Mutations in a minibinder against a RatA family toxin

The target was a type II toxin-antitoxin system RatA family toxin from Maritalea.

Target sequence: MTKIDFQREVPHSPEQMFDLVSDLARYPSFVPNCSEMNITNLPEDGQCLALMHVSFGPINQSYESKVDCDREAMTVTAVSDDDPFSFLESQWRFTKTESGCHVEFSVELEIRNRFIAAIAEPLFVEKQREVVDAFVEQAGRLYGNPS

Starting minibinder sequence: SEESRKFAKELLERIKNGEGPLVIADIDDDGEYFVAAARDPDNPDRFFVAFIDSGKQELSILLDNLDEDEAVDFAEKLAEADDDDYRDIYREFQ

Predicted complex (target, then binder):
Amino acid sequence: MTKIDFQREVPHSPEQMFDLVSDLARYPSFVPNCSEMNITNLPEDGQCLALMHVSFGPINQSYESKVDCDREAMTVTAVSDDDPFSFLESQWRFTKTESGCHVEFSVELEIRNRFIAAIAEPLFVEKQREVVDAFVEQAGRLYGNPS
Amino acid sequence: SEESRKFAKELLERIKNGEGPLVIADIDDDGEYFVAAARDPDNPDRFFVAFIDSGKQELSILLDNLDEDEAVDFAEKLAEADDDDYRDIYREFQ
């Protein structure tokens, strides 16, 4: 089992960061190791099924997660137990600060095959820092720095 | 289980036909998991390295499209290593 937590301070509003992270269809254009994303909206507001093609180490496949984008809580959460994961749980949270937004990202995962996990989980950890940085960089591209 | 024995028997049959693994080694104390380097049956000029779960009868490919020497070297290094080192060995062969 692997748990990872990241925090970033950005000059953009929580609403801007929420809009960026909840726009799953754009992920293949800027998120590292994500090559494809297919979304099925669910009846509940803010909920969808996301079929995402990922690669990290020996993992190169699609998996489905249930995503809940909660604008009131300012969170984006995803859960999955689809292969290769015995479970995957992630959460983004956006909190207003005086100068912009405090961004929290956490993820917890377990890969079913323990020997694949020995290779893939450490490589996943390394990749998640790049993912968080890609979102911060994309926010700069989309929203710029206020002047 | 009978499924596990059947899987092992089929694997040995591949070895006998000269299409079996170039390397096969136990990687756990109980002998339930193996690492193997083998010729790709769909691309006979290419090779792969995989973990084998005999209970589930599953191959989990780590790297494919390898040269023979690369596949053997990679599998042998994994067989001799602790799983703490698997990530670094994998990166060596990428």

All structures and binding outcomes described here were computed rather than measured.

Round 1 made the mutation F51W in the starting design, and predicted binding was far weaker. Phe51, on the binder's third strand, had rested against the target's Phe115 and Ile116, hydrophobic neighbours on a helix. With tryptophan there, the binder could no longer be placed on the target with confidence. The larger indole may not have fitted a space that suited a phenyl ring, so the starting design remained the running best.

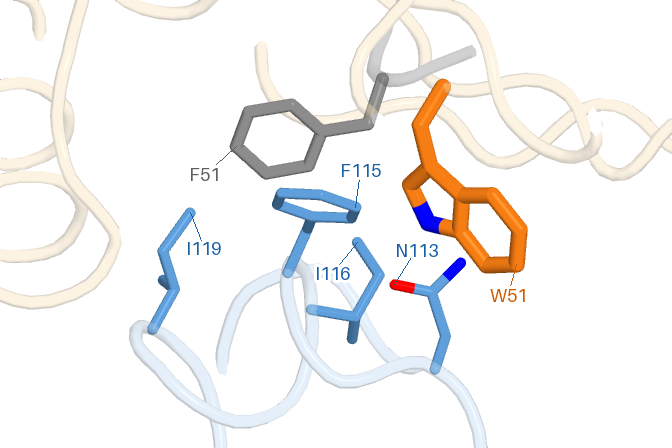
F51W beside target Asn113, Phe115, Ile116 and Ile119, with the old side chain in gray, the new one in orange and the target's residues in blue. Each close-up shows one of several predicted models, with close polar atoms joined by dashes; some don't hold up in repeat predictions, and the text doesn't count them.

In round 2, V35I was predicted to weaken binding. Val35, on the binder's second strand, had made no consistent contact with the target, yet the isoleucine variant had no reliable binding position. Direct contacts did not explain this, although an extra methyl group could have disturbed the binder's own packing. Valine was retained.

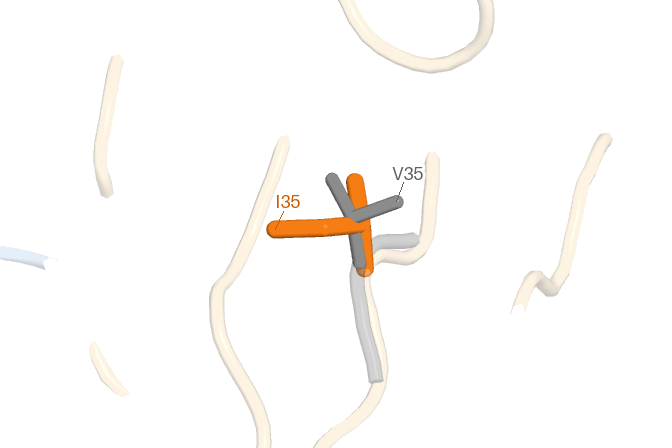
V35I, with the variant laid onto the earlier design's pose and no target residue near enough to draw.

Round 3 tried D83E, and the modelled interface improved. Asp83, on the binder's second helix, had only grazed the target's Ala118. Glutamate lay against target Arg114 and Phe115 and formed a salt bridge with the arginine. Since the charge was unchanged, the benefit probably came from reach, with one more methylene bringing the carboxylate within range of a positive partner. This variant became the running best.

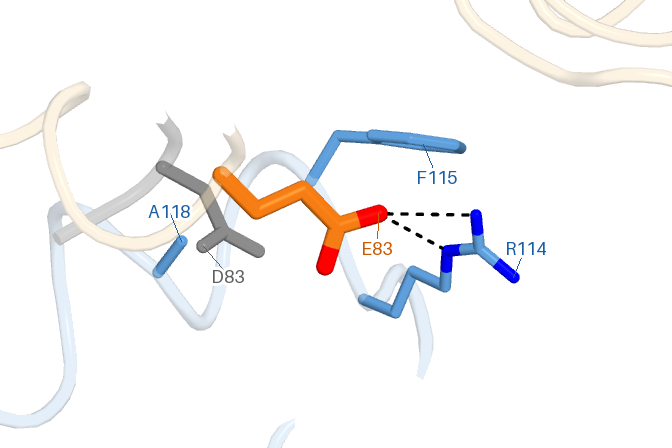
D83E with target Arg114, Phe115 and Ala118.

The mutation in round 4 was D28S, and its predicted effect was positive. Asp28, in a binder loop, had just brushed target Arg114 and Phe115, whereas serine settled against Phe115. A small neutral side chain was plausibly easier to accommodate beside that ring than a carboxylate, which is costly to remove from water. Other contacts shifted too: binder Tyr33 reached target Asn113, while binder Ser60 left target Ile116 and binder Glu83 lost its packing against target Arg114 and Phe115. The gain may therefore have involved a wider adjustment. Ser28 was carried forward with Glu83.

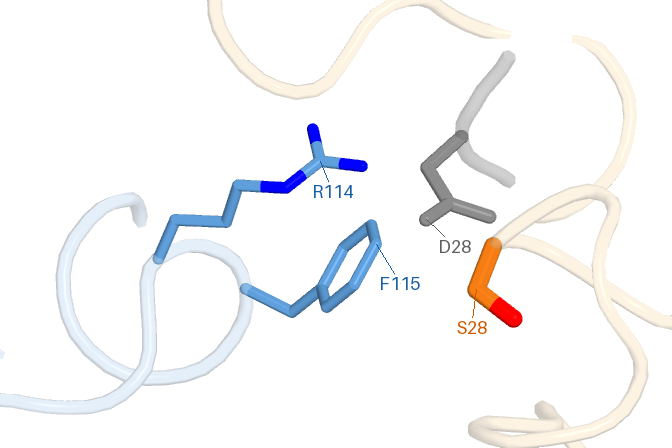
D28S with target Arg114 and Phe115.

Round 5 introduced Y33Q, and the modelled interface deteriorated sharply. Tyr33, on the binder's second strand, had touched target Asn113 and Phe115, and the glutamine variant gave no trustworthy arrangement of the complex. Glutamine may have been a poor match for those neighbours in this design, but with no new contacts to inspect, the result did not establish a need for an aromatic ring. The running best kept Tyr33.

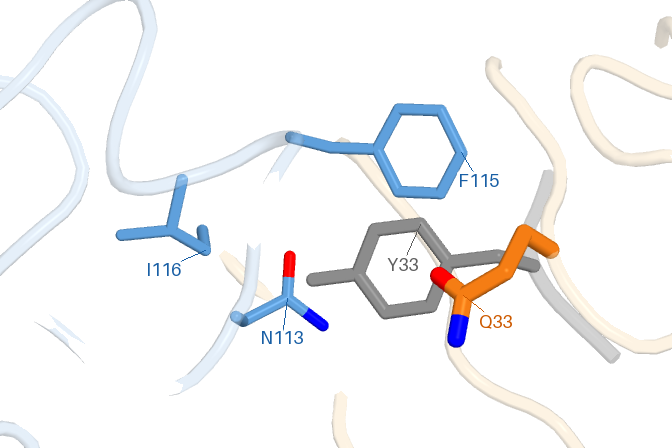
Y33Q laid onto the earlier design's pose, with target Asn113, Phe115 and Ile116.

With I27V in round 6, predicted binding was weaker. Ile27, in a binder loop, had leaned on target Phe115, and valine did so too, so no lost partner accounted for the result. Valine is shorter by one carbon and perhaps covered the ring less fully. The mutation was dropped.

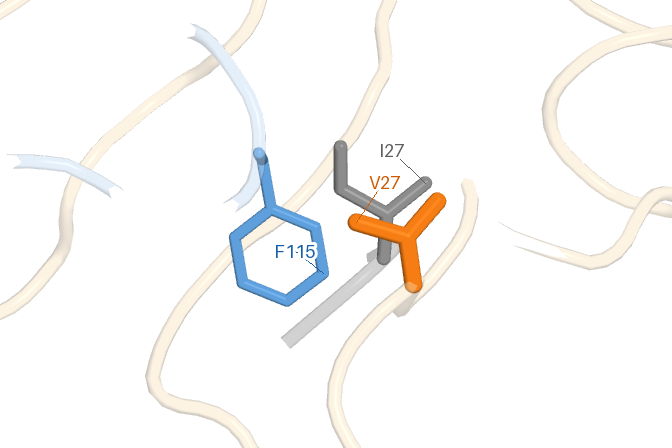
I27V with target Phe115.

Round 7 tested Y86I, which was predicted to weaken binding greatly. From the binder's second helix, Tyr86 had spanned target Phe115, Ala118 and Ile119, a nonpolar patch on one helical face. With isoleucine, the binder's placement became uncertain. Hydrophobicity alone seemed insufficient here, probably because a short, branched side chain offered a different shape from the broad, flat ring. Tyr86 stayed.

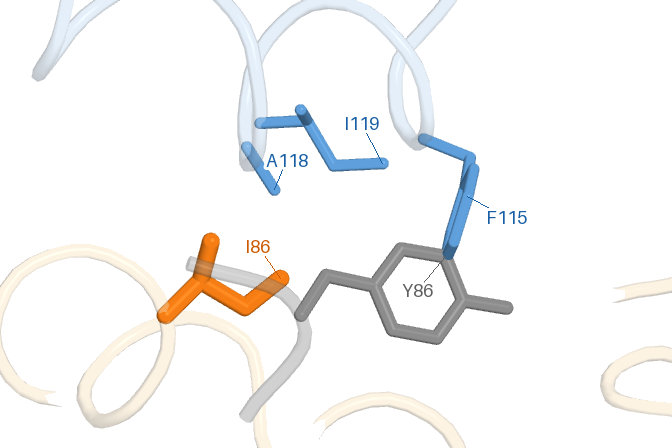
Y86I with target Phe115, Ala118 and Ile119.

In round 8, R91N left predicted binding about the same. Arg91, on the binder's second helix, had formed a salt bridge with target Glu126, while asparagine made no lasting contact with the target. The bridge apparently contributed little, as often happens when water competes for both charges. The running best was unchanged.

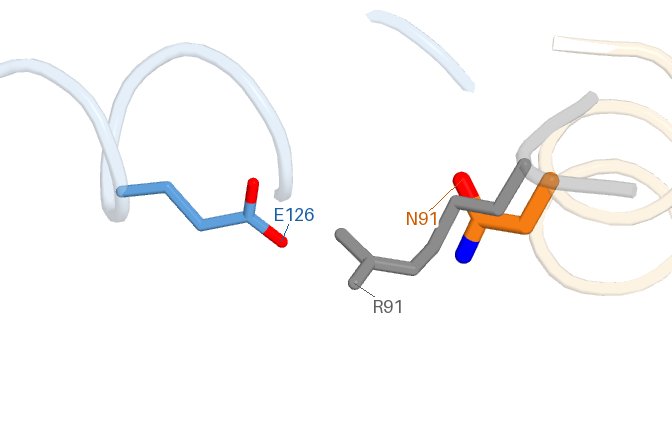
R91N with target Glu126.

Round 9 made R87Y, which was predicted to strengthen binding. In the running best, Arg87 on the binder's second helix had lain against target Pro122. Tyrosine kept that contact, extended it to Leu123 and formed a hydrogen bond with Glu126. Binder Glu83 also regained its packing against target Phe115. An aromatic ring likely suited the proline and leucine surface better than a flexible, charged side chain did, while still offering a polar tip to the glutamate. Tyr87 joined Ser28 and Glu83 in the running best.

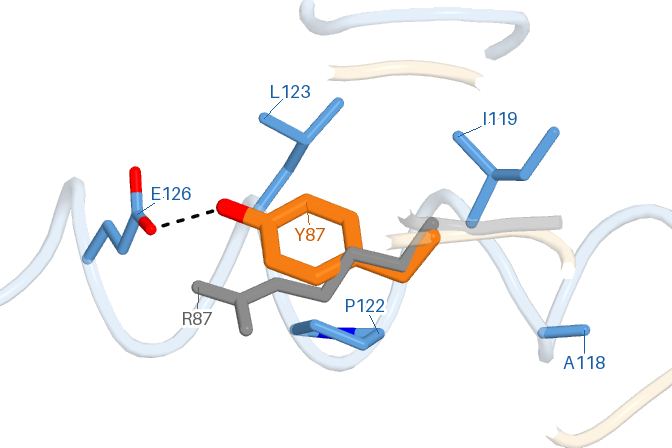
R87Y with target Ala118, Ile119, Pro122, Leu123 and Glu126.

Y87D followed in round 10, and the predicted effect was negative. Aspartate still touched target Pro122, but tyrosine's contact with Leu123 and its hydrogen bond to Glu126 were gone. The short side chain supplied little nonpolar surface and brought a negative charge toward the target's glutamate, either of which could have hurt. Tyr87 was retained.

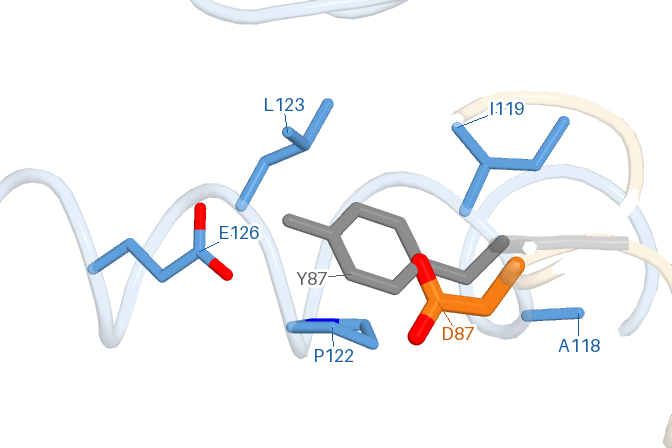
Y87D with target Ala118, Ile119, Pro122, Leu123 and Glu126.

Round 11 tried E83L, and the modelled interface neither improved nor deteriorated appreciably. Binder Glu83 had been nestled against target Arg114 and Phe115, with a salt bridge to the arginine. Leucine gave up the bridge but kept both neighbours and added Ala118. Extra nonpolar contact may have offset the lost charge pair, suggesting that reaching this patch mattered more than being acidic. The running best kept glutamate.

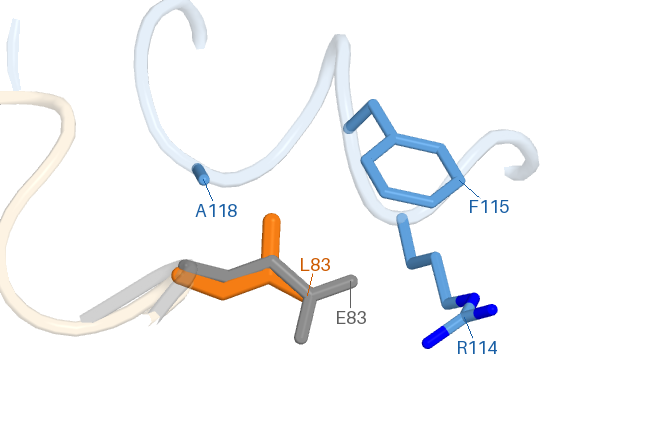
E83L with target Arg114, Phe115 and Ala118.

In round 12, Y33F had essentially no predicted effect. Like the binder's Tyr33, phenylalanine lay against target Asn113 and Phe115, and it also reached Ile116. The hydroxyl thus appeared dispensable, and the added contact brought no evident net benefit. The mutation was not carried forward.

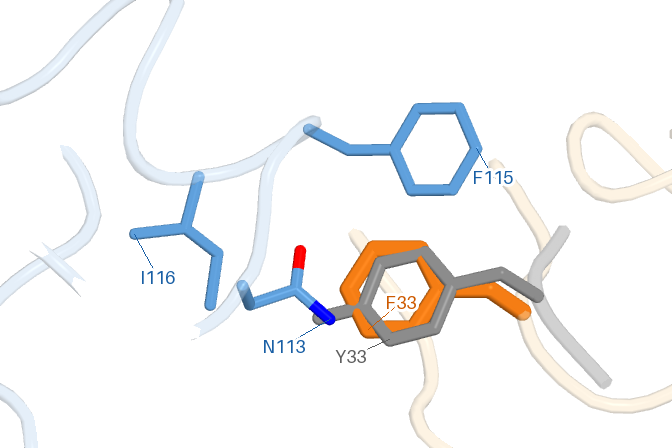
Y33F with target Asn113, Phe115 and Ile116.

Round 13 introduced Y33D, and predicted binding held roughly steady. Aspartate stayed in contact with target Phe115 and replaced tyrosine's packing against Asn113 with a hydrogen bond, which may have compensated for losing the ring. Binder position 33 therefore did not strictly require an aromatic residue. The contacts did not explain why glutamine had fared so much worse. Its length and hydrogen-bonding geometry differ, but it had also been tested before Tyr87 was present, so the comparison was not a clean one. Tyr33 remained.

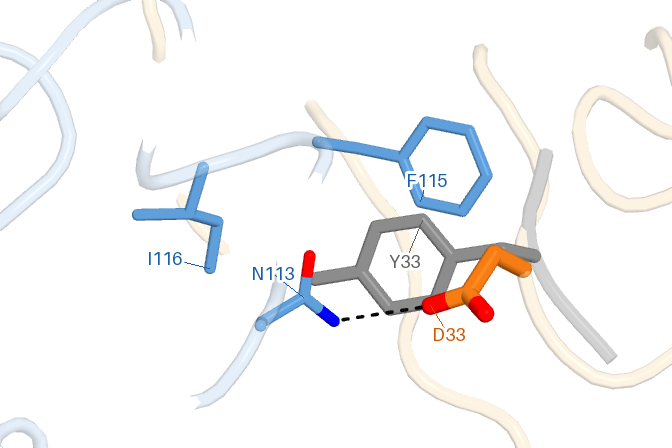
Y33D with target Asn113, Phe115 and Ile116.

The mutation in round 14 was R91E, and its predicted effect was about neutral. The binder lost its salt bridge to target Glu126, and the new glutamate only skimmed Leu123. That even a charge reversal was tolerated agreed with the asparagine result: this position seemed to bear little of the load. Arginine stayed in the running best.

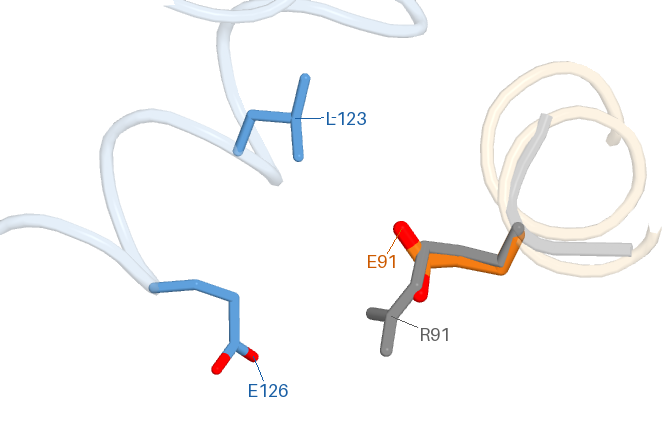
R91E with target Leu123 and Glu126.

Round 15 repeated Y86I, now in the design carrying Tyr87, and predicted binding was weaker. This time the complex could be interpreted, and isoleucine touched the same target residues as tyrosine had, Phe115, Ala118 and Ile119. The surroundings changed, however. Binder Ser28 and Tyr33 came away from target Phe115, and Tyr33 also left Asn113. In their place, binder Val35 and Leu62 met target Phe115, and binder Phe51 met target Asn113. The tyrosine ring may thus have helped set how the target helix sat against the binder. Isoleucine was unfavorable in both backgrounds, and Tyr86 was kept.

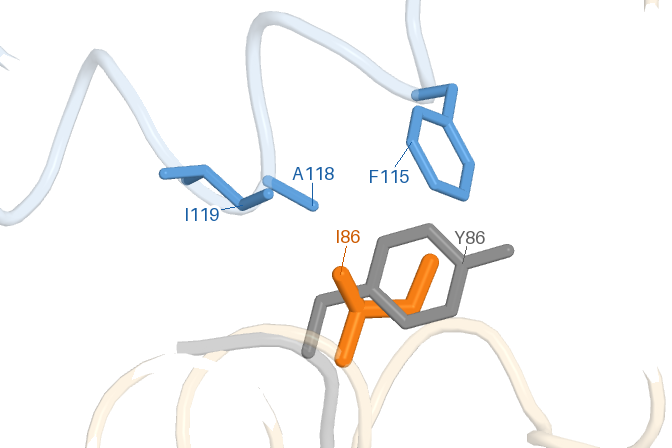
Y86I with target Phe115, Ala118 and Ile119.

In round 16, Y87F made little difference to predicted binding. Phenylalanine preserved the contacts with target Pro122 and Leu123 but could not form the hydrogen bond to Glu126. Taken with the arginine and aspartate variants, this pointed to ring packing as the main contribution of binder position 87, with little owed to the hydroxyl. The running best retained tyrosine.

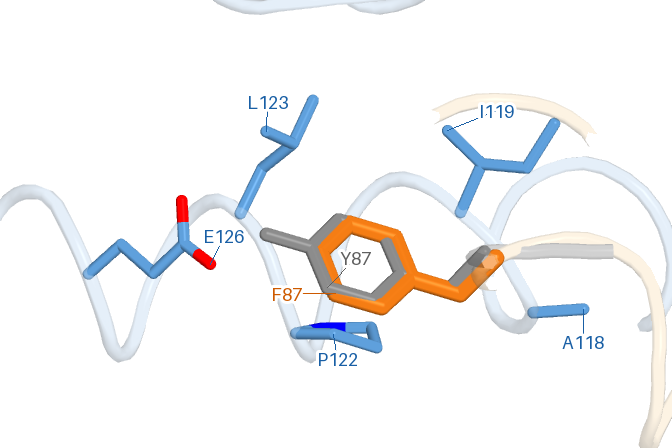
Y87F with target Ala118, Ile119, Pro122, Leu123 and Glu126.

The best design overall was the one from round 9, carrying D28S, D83E and R87Y. Its predicted binding was far stronger than that of the starting design, and its interface was modelled with confidence.

Final sequence: SEESRKFAKELLERIKNGEGPLVIADISDDGEYFVAAARDPDNPDRFFVAFIDSGKQELSILLDNLDEDEAVDFAEKLAEADEDDYYDIYREFQ

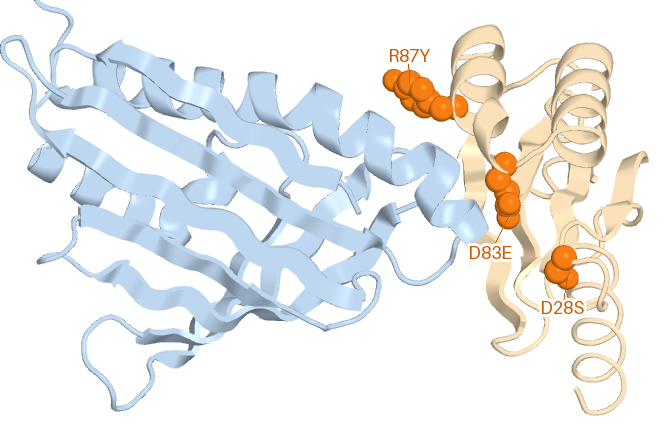
The whole final complex, with the target in pale blue, the binder in pale orange and the side chains changed by D28S, D83E and R87Y as orange spheres.

The predictions favored a binder that covered the target's hydrophobic helical surface from Phe115 to Leu123. Target Phe115 was the focus, surrounded by binder Ile27, Ser28, Tyr33, Phe51, Glu83 and Tyr86, while target Ile119 was met by binder Phe51, Leu62, Tyr86 and Tyr90. On the binder, the preferred side chains were phenylalanine at 51, tyrosine at 86, isoleucine at 27, a small neutral serine at 28, and an aromatic ring at 87, either tyrosine or phenylalanine, to cover target Pro122 and Leu123. Binder position 83 did best with a residue that engaged target Arg114 and Phe115, whether glutamate or leucine. Binder Leu62, Tyr90 and Lys56, the last forming a salt bridge with the target's own Asp83, were never varied, so their importance remained untested.

Close packing generally seemed to count for more than individual polar links, since either link to target Glu126 could be removed at little predicted cost. Binder position 91 accepted a positive, neutral or negative residue, and position 33 accepted phenylalanine or aspartate in the final background. The predictions disfavored extra bulk at binder positions 51 and 35, smaller branched replacements at 27 and 86, aspartate at 28, 83 or 87, and, in the one background tested, glutamine at 33.